# Varying a nanobody against a DUF600 family protein

The target is a DUF600 family protein from Enterobacteriaceae, possibly just one domain of it.

Target sequence: MTKFEAFKDQITNAAKASSPEWVTFEYENDFPGYNESFVYESVCAIKKMGELEVRNNADRYFSVKFISA

Starting nanobody, numbered sequentially along the chain: QVQLVESGGGLVQAGGSLRLSCAASGRTDSIFAMGWFRQAPGKEREFVAAIFLYSGRTYYADSVKGRFTISRDNAKNTVYLQMNSLKPEDTAVYYCAASEDPDSEGIKRGEVDYWGQGTQVTVSS

Structure prediction before any mutation:
Amino acid sequence: MTKFEAFKDQITNAAKASSPEWVTFEYENDFPGYNESFVYESVCAIKKMGELEVRNNADRYFSVKFISA
Amino acid sequence: QVQLVESGGGLVQAGGSLRLSCAASGRTDSIFAMGWFRQAPGKEREFVAAIFLYSGRTYYADSVKGRFTISRDNAKNTVYLQMNSLKPEDTAVYYCAASEDPDSEGIKRGEVDYWGQGTQVTVSS
């Protein structure tokens, strides 16, 4: 499992646990095992993949929501 | 799994311009970033520039900022390095690189998954 796959799984599991509500993360502080550039680039990729709804709440935060079938 | 093929190298006078191209093929869906490194004779390979696929963010070595521009055509899986105001110290073999890791610091350190065979750039004074 790559670092990206592990990160995506972590975010997806959090979104599933909070469904149908949004869950919000801080880019710099909520992922101590990953640096900020990794988190930023990964969130950009996850948004384009379309498996989760993703939005930015400000320069420091992003929110995810699980897309159920 | 990913093949990178560079082109566009050659001989140019100082102050001139060149444009390098790198075409990616194969299983390119796992690539988060592409970029360029260079290696002069007797020196270590050094980072030149990178672009991230999803964010569009670009990164440059200090020695090339303002002179080089990296860009990408996502429809073709091709990246370009526009090299302006070339200096003799830009003389090197230029390598295309690709990373499956969405980490800008890793790629700057040369932590990449795929390399091209390189293209020679020679800048005469």
């Amino acid at each position: 499992m790559t670092k990206f796959e592990a990160f995506k799984d972590q975010i997806t599991n959090a979104a599933k646990a909070s469904s149908p509500e949004w869950v919000t993360f801080e880019y710099e502080n909520d992922f101590p095992g990953y640096n900020e550039s990794f988190v930023y680039e990964s969130v950009c990729a996850i948004k384009k993949m379309g498996e989760l709804e993703v939005r930015n709440n400000a320069d420091r935060y992003f929110s995810v929501k699980f897309i159920s079938a | 799994q990913v093949q990178l093929v560079e082109s566009g190298g050659g001989l140019v006078q100082a102050g001139g311009s060149l444009r390098l191209s790198c075409a990616a093929s194969g299983r390119t869906d796992s690539i988060f970033a592409m970029g360029w490194f260079r290696q002069a004779p007797g020196k270590e390979r050094e980072f030149v520039a990178a672009i991230f696929l999803y964010s569009g963010r670009t990164y440059y070595a200090d020695s090339v900022k303002g002179r080089f521009t990296i860009s990408r055509d996502n429809a073709k899986n091709t990246v370009y390095l526009q090299m302006n105001s070339l200096k003799p110290e830009d003389t090197a073999v230029y390598y295309c690189a690709a990373s499956e890791d969405p980490d800008s610091e890793g790629i700057k350190r040369g932590e990449v998954d795929y390399w091209g065979q390189g293209t020679q750039v020679t800048v005469s004074s």

All structures and changes in binding described here are computed predictions, and none has been checked by measurement.

## 1. Y59H

Q: Is the Y59H variant predicted to bind the target more tightly than the starting design?

A: Yes, more tightly. In the binder's CDR2, Y59 only grazes target E41, and the smaller histidine makes no lasting contact at all. Binder P102 also loses its packing against E41, so the contacts do not explain the gain. Y59H is kept, and this variant becomes the parent, the best design so far, on which further changes are made.

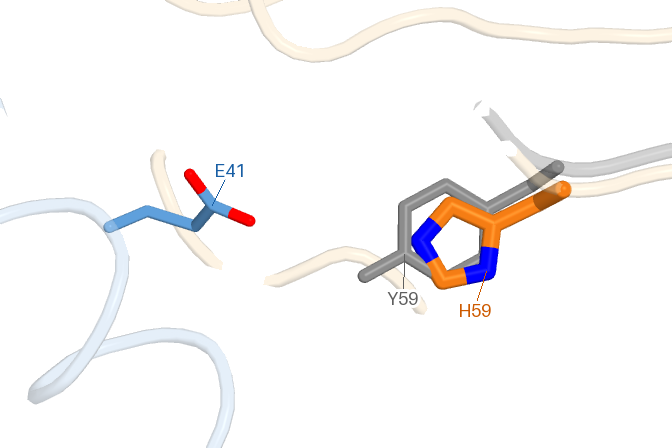
Y59H beside target E41, with the old side chain in gray, the new one in orange and the target in blue. Here and below, any dashes link polar atoms that lie close in one sampled model; the discussion ignores those that don't recur across predictions.

## 2. F32L + R57Y + P102F

Q: Is F32L + R57Y + P102F expected to weaken the binder's hold on the target?

A: Yes, the predicted hold is much weaker, and no reliable bound structure emerges. In the parent, F32 in CDR1 rests against target F4 and A45. R57 in CDR2 forms a salt bridge with target E36 and lies against Y40. P102 in CDR3 packs against target F38 and hydrogen-bonds to S37 through its backbone. The variant shrinks an aromatic side chain, removes a positive charge and replaces a rigid proline, and any of these could be costly.

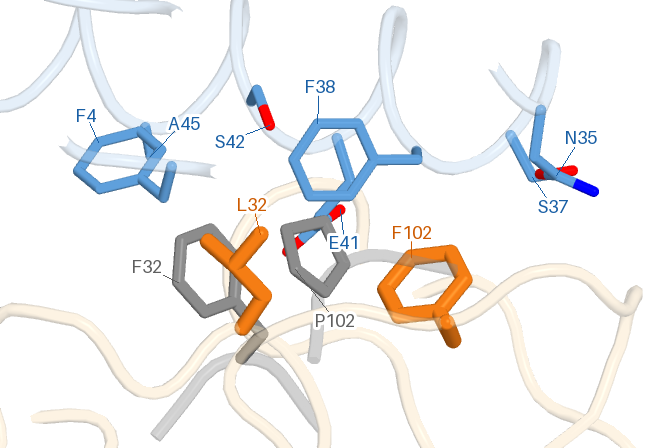
F32L and P102F, with target F4, S37, F38 and A45 among the residues shown.

## 3. P102H + D103I + S104L

Q: My budget only covers variants predicted to improve binding. Does P102H + D103I + S104L qualify?

A: It doesn't; predicted binding falls sharply, and the binder's placement becomes uncertain. This stretch of CDR3 supplies several hydrogen bonds: D103 to target N35, P102 to target S37, and S104 to S37 through both backbone and side chain. Isoleucine and leucine side chains cannot form such bonds, which may matter, although their effect cannot be separated from that of P102H.

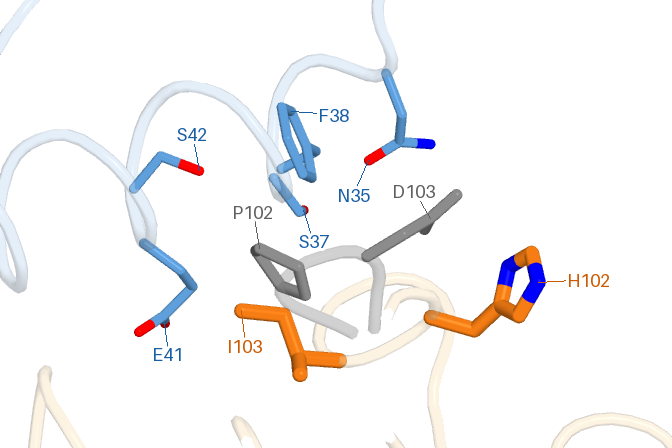
P102H and D103I near target N35, S37 and F38.

## 4. S55Y

Q: Is S55Y a predicted upgrade over the parent for binding?

A: No, it is a large predicted downgrade. S55 in CDR2 nestles against target Y40 and C44 and hydrogen-bonds to E41, all on one helix. With tyrosine there, no convincing complex is modelled. Tyrosine also has a hydroxyl, but carries it at the far end of a bulky ring that probably cannot fit where serine does.

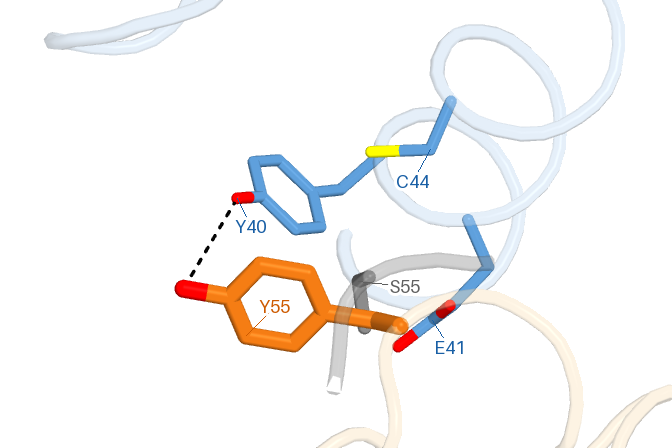
S55Y beside target Y40, E41 and C44.

## 5. I31T

Q: Is the I31T variant modelled to bind more tightly than the parent?

A: No, far less tightly, and with no dependable binding position. I31 in CDR1 makes no stable contact with the target, and threonine is a similarly branched but more polar residue. No lost contact accounts for the result, so the parent keeps I31 for reasons the interface does not reveal.

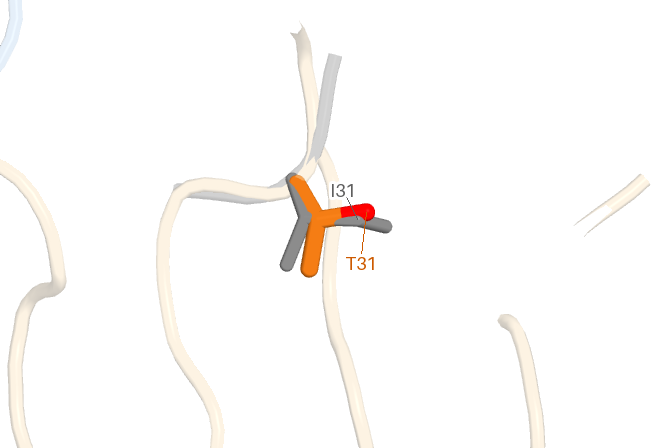
I31T overlaid on the parent's pose, with no target residue near enough to show.

## 6. S30G

Q: Does S30G loosen the binder's predicted hold on the target?

A: Yes, the modelled hold is greatly reduced, and it is unclear where the variant would sit. Like its CDR1 neighbour, S30 has no regular partner on the target. Glycine generally makes a backbone more flexible, but the contacts offer no explanation here.

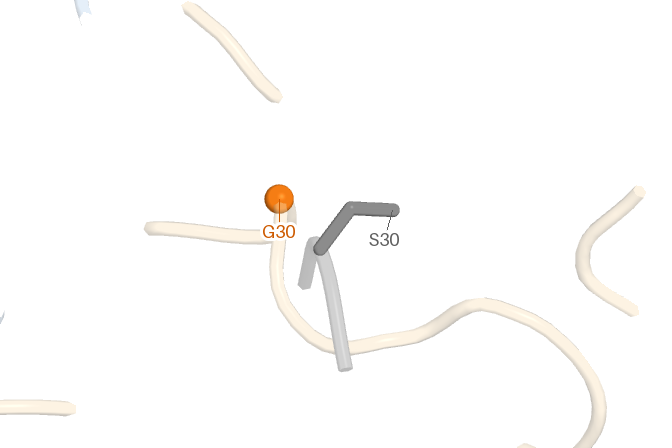
S30G, with no target residue close enough to appear.

## 7. F32I + D101M + D103Q

Q: If only predicted gains in binding are worth paying for, does F32I + D101M + D103Q qualify?

A: It doesn't; computed binding drops steeply, leaving no trustworthy complex. Isoleucine lacks the flat ring that binder F32 lays against target F4 and A45. In CDR3, D101 only brushes target F38, while D103 hydrogen-bonds to target N35, and replacing both removes two negative charges. Glutamine can still form hydrogen bonds, but reaches farther than aspartate. No single change can be blamed.

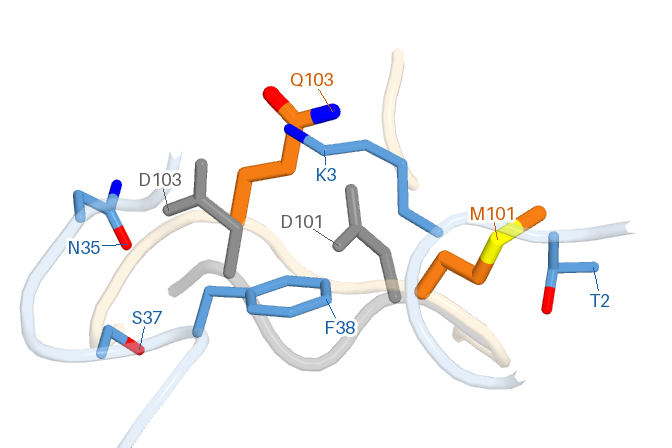
D101M and D103Q overlaid on the parent's pose, near target N35, S37 and F38.

## 8. Y54M

Q: Is Y54M expected to be an upgrade for binding?

A: No, it is predicted to be a major downgrade, without a well-defined bound structure. Y54 in CDR2 lies across target C44, A45 and K48. Methionine is hydrophobic too, but it is narrow and flexible, and may be unable to cover this stretch of helix as a broad, rigid ring does.

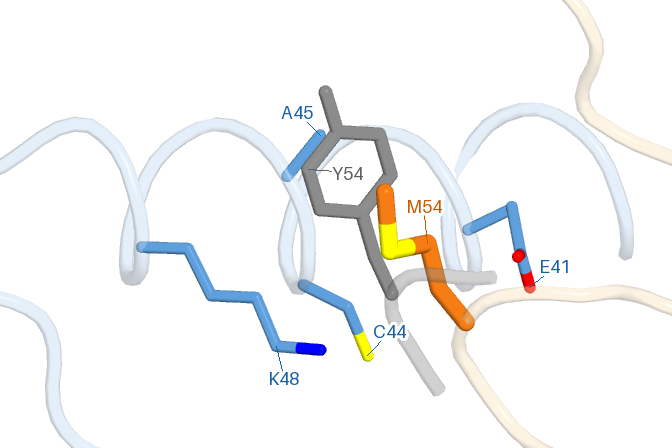
Y54M beside target C44, A45 and K48.

## 9. S30G + I31T + G106T

Q: Is the S30G + I31T + G106T variant predicted to bind more tightly than the parent?

A: Yes, more tightly. None of these positions, two in CDR1 and one in CDR3, stays in contact with the target before or after the change, so the contacts leave the gain unexplained. S30G and I31T each fare far worse alone, which suggests that their effects depend on context. Threonine at 106 might restrict the shape of CDR3, but it is not tried by itself and cannot be given the credit. All three changes carry forward in the new parent.

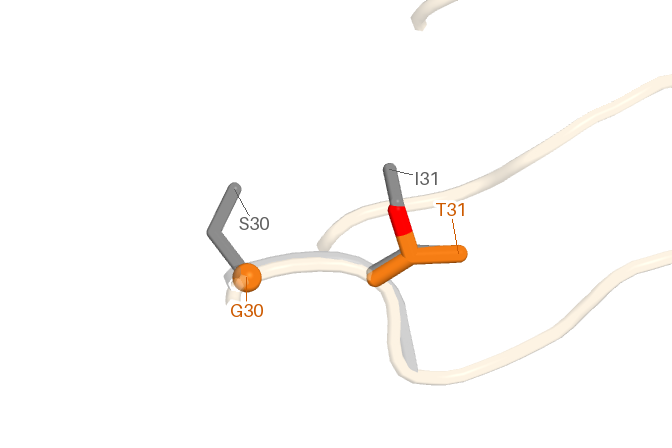
S30G and I31T, with no target residue within range of the view.

## 10. S55I

Q: Is S55I predicted to reduce how well the binder holds onto the target?

A: Yes, the predicted hold is much reduced, and the variant finds no clear position on the target. In the new parent, binder S55 still touches target Y40 and C44 and hydrogen-bonds to E41. Isoleucine has no hydroxyl to offer the glutamate, and its branched side chain probably crowds the helix.

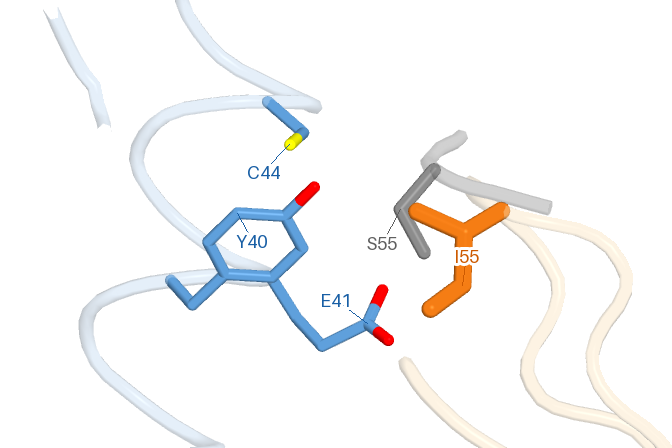
S55I next to target Y40, E41 and C44.

## 11. F52I + D103Y + S104L

Q: I can only afford variants expected to bind better. Does F52I + D103Y + S104L qualify?

A: It doesn't; expected binding goes far down, and no credible complex is modelled. F52 in CDR2 packs against target E41, and isoleucine offers a smaller surface. Meanwhile, two bulky residues replace binder D103 and S104, the short polar partners of target N35 and S37. Poorer packing, lost hydrogen bonds and crowding are all plausible, and this variant cannot distinguish them.

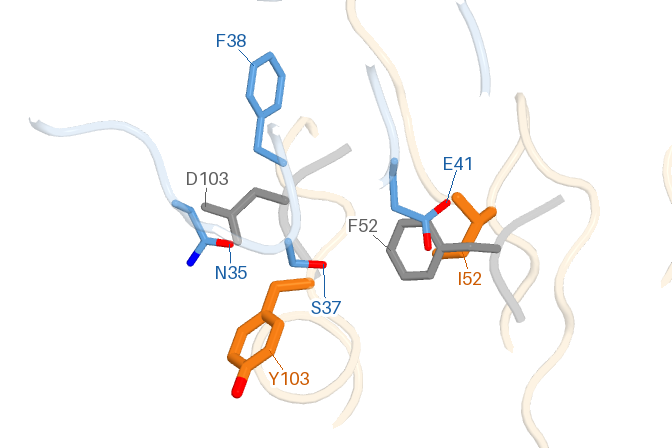
F52I and D103Y, shown with target N35, S37, F38 and E41.

## 12. S55N

Q: Is S55N an upgrade over the parent in predicted binding?

A: No, it is a severe predicted downgrade, and the bound arrangement is uncertain. Asparagine is polar and could in principle donate a hydrogen bond to target E41, as binder S55 does. It is also larger, so polarity alone appears insufficient in the space beside target Y40 and C44.

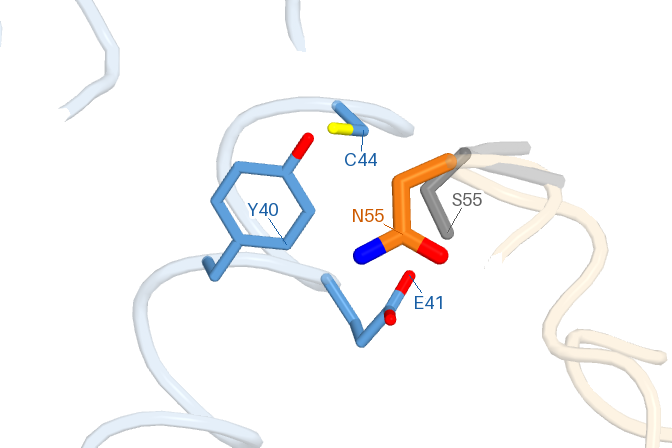
S55N overlaid on the parent's pose, beside target Y40, E41 and C44.

## 13. S55K

Q: Is the S55K variant computed to bind more tightly than the parent?

A: No, much less tightly, with no reliable placement on the target. A lysine might seem able to turn binder S55's hydrogen bond with target E41 into a salt bridge. Its charge, however, sits at the end of a long chain. As with tyrosine, isoleucine and asparagine, a lack of room beside target Y40 and C44 is a likely reason.

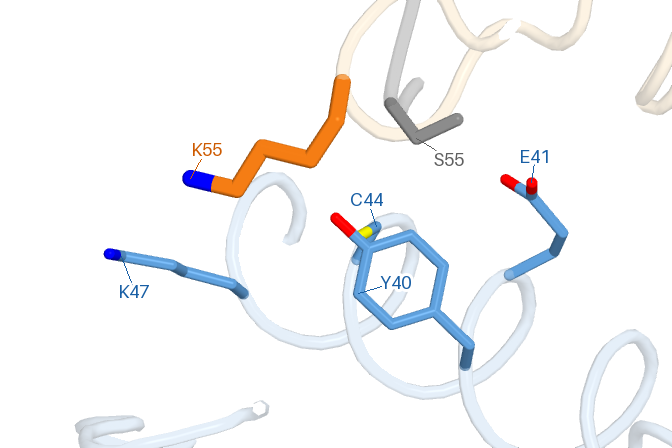
S55K overlaid on the parent's pose, with target Y40, E41, C44 and K47.

## 14. P102L

Q: Is P102L expected to weaken the binder's hold on the target?

A: Yes, the predicted hold is far weaker, even though a complex is still modelled. In this parent, binder P102 packs against target F38 and E41 and makes a backbone hydrogen bond to S37. Leucine keeps these contacts, reaches target F4 and adds a backbone-to-backbone hydrogen bond with F38. Next door, binder D103 loses its hydrogen bond to target N35 and merely rests against it. That loss, or the loss of proline's rigidity, may outweigh the additions: more contacts need not mean better predicted binding.

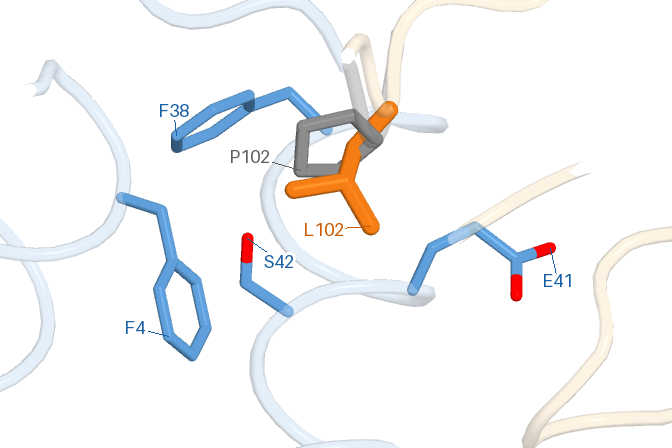
P102L among target F4, F38, E41 and S42.

## 15. Y54F + P102L + D103Q

Q: With funds only for predicted improvements in binding, does Y54F + P102L + D103Q qualify?

A: It doesn't; modelled binding falls a long way, and no convincing bound structure remains. Y54F removes the hydroxyl from the binder ring that covers target C44, A45 and K48. D103Q lengthens and neutralizes the partner of target N35. P102L, at the contact with target F38 and E41, is already very unfavorable alone, and the other two changes do not rescue it.

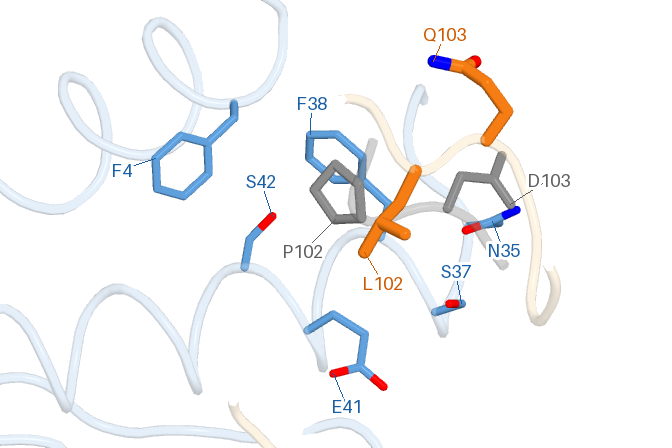
P102L and D103Q overlaid on the parent's pose, near target F4, N35, S37 and F38.

## 16. F32W + F52D + S55T

Q: Is F32W + F52D + S55T a predicted upgrade for binding?

A: No, it is a steep predicted downgrade, with the binder's position left in doubt. Tryptophan enlarges the binder ring that meets target F4 and A45. F52D puts a negative charge where the binder packs against target E41, inviting repulsion. Threonine keeps the hydroxyl of S55, which bonds to the same glutamate, but adds a methyl group. Each is a possible cause, and none is isolated.

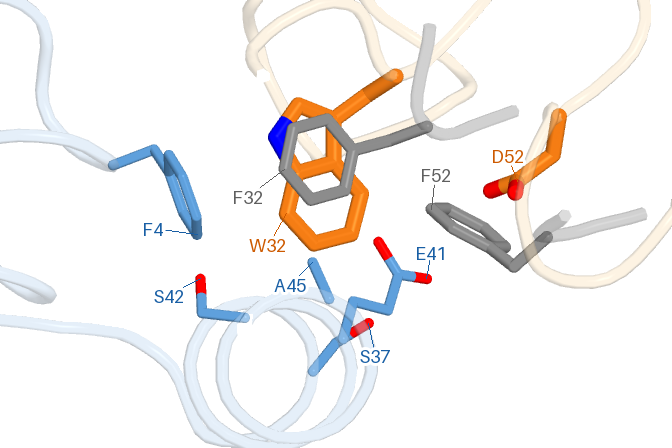
F32W and F52D, with target F4, E41 and A45 among the residues drawn.

## 17. P102Y

Q: Is the P102Y variant predicted to bind more tightly than the parent?

A: No, far less tightly, and no dependable complex emerges. An aromatic ring might look a natural partner for target F38, but tyrosine is much larger than binder P102 and frees its backbone. Together with the leucine result, this suggests that a compact, rigid residue best positions CDR3 against target S37, F38 and E41.

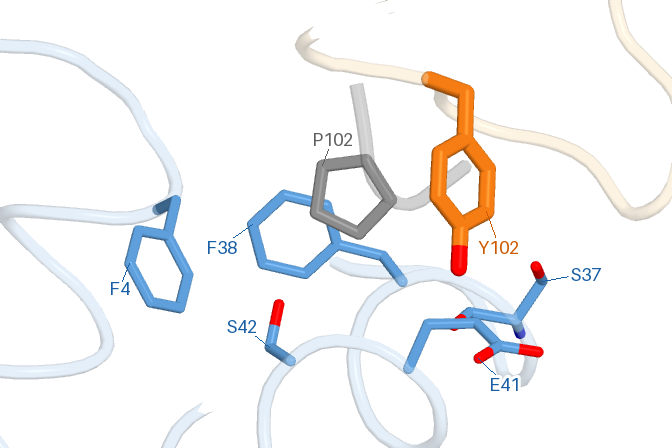
P102Y overlaid on the parent's pose, near target F4, S37, F38 and E41.

## 18. F52I + D101E + S104N

Q: Does F52I + D101E + S104N reduce the binder's modelled hold on the target?

A: Yes, the modelled hold is greatly reduced, and the variant cannot be placed with confidence. F52I takes away the binder ring that rests on target E41. D101E keeps the charge but lengthens a residue that hardly reaches target F38. S104N swaps the hydroxyl bonded to target S37 for a larger amide. Keeping each residue's broad chemical character is apparently not enough, though the individual effects are unknown.

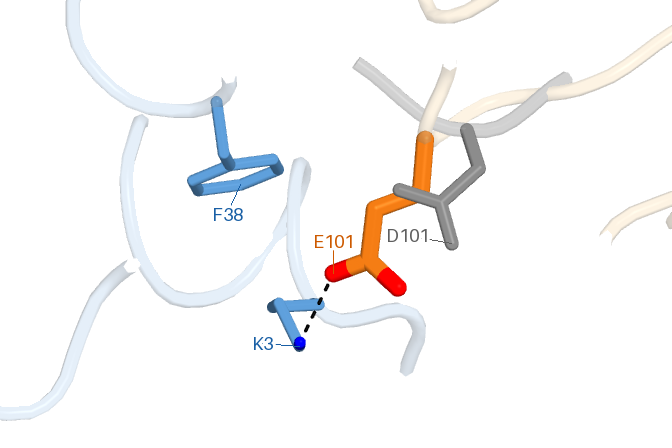
D101E near target K3 and F38.

## 19. Y54F

Q: My budget is reserved for variants predicted to bind better. Does Y54F qualify?

A: It doesn't; predicted binding is about flat. Phenylalanine lies against target C44, A45 and K48 just as binder Y54 does. Set beside the large predicted loss with methionine, this suggests that the ring does the work and the hydroxyl adds little. The parent keeps Y54.

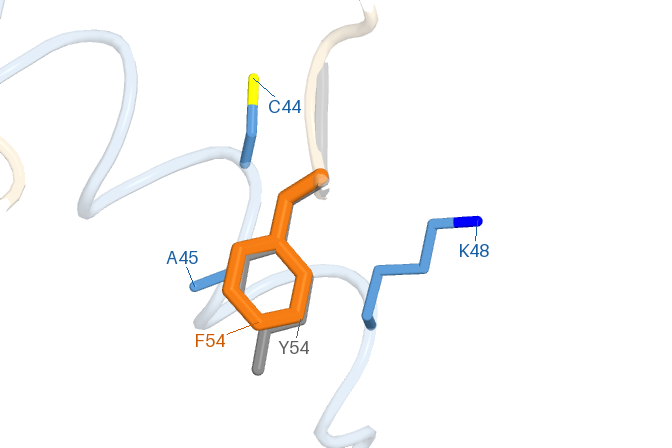
Y54F against target C44, A45 and K48.

## The best design and what the target wants

The best design is variant 9, which carries S30G + I31T + Y59H + G106T. It is predicted to bind far better than the starting nanobody, although its modelled interface is only moderately certain.

Final sequence: QVQLVESGGGLVQAGGSLRLSCAASGRTDGTFAMGWFRQAPGKEREFVAAIFLYSGRTHYADSVKGRFTISRDNAKNTVYLQMNSLKPEDTAVYYCAASEDPDSETIKRGEVDYWGQGTQVTVSS

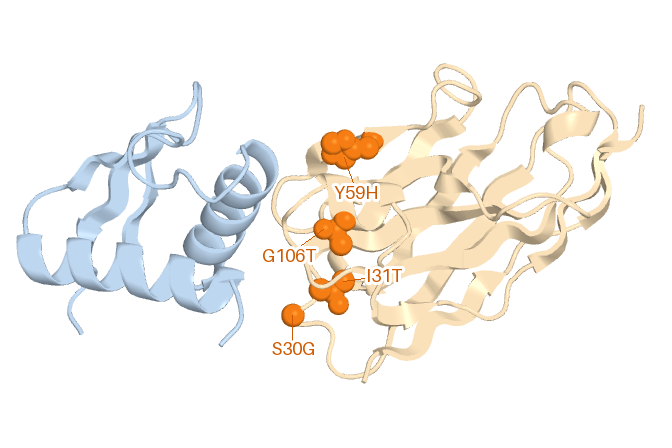
The whole final complex, with the target in pale blue, the binder in pale orange and the side chains that differ from the start as orange spheres.

The predictions favor a binder that covers the target's helix from E36 to K48, along with nearby F4 and the loop residue N35. Three single positions give the clearest guidance. Binder position 54 suits an aromatic ring, tyrosine or phenylalanine, over target C44, A45 and K48. Position 55 favors a small serine that bonds to target E41 while fitting against Y40 and C44. Position 102 favors proline against target F38 and E41, with its backbone bonded to S37.

The rest of the interface comes from binder F32 on target F4 and A45, F52 on target E41, R57 on target E36 and Y40, and the short polar D103 and S104 on target N35 and S37. The predictions favor keeping these, but the evidence is weaker because they are only changed in combinations.

The predictions argue against larger side chains at binder positions 55 and 102, against giving up the ring at 54, and against judging a change by its added contacts. Both predicted gains come from positions with little or no target contact, so such positions are worth exploring, bearing in mind that a change can fare very differently alone and in company.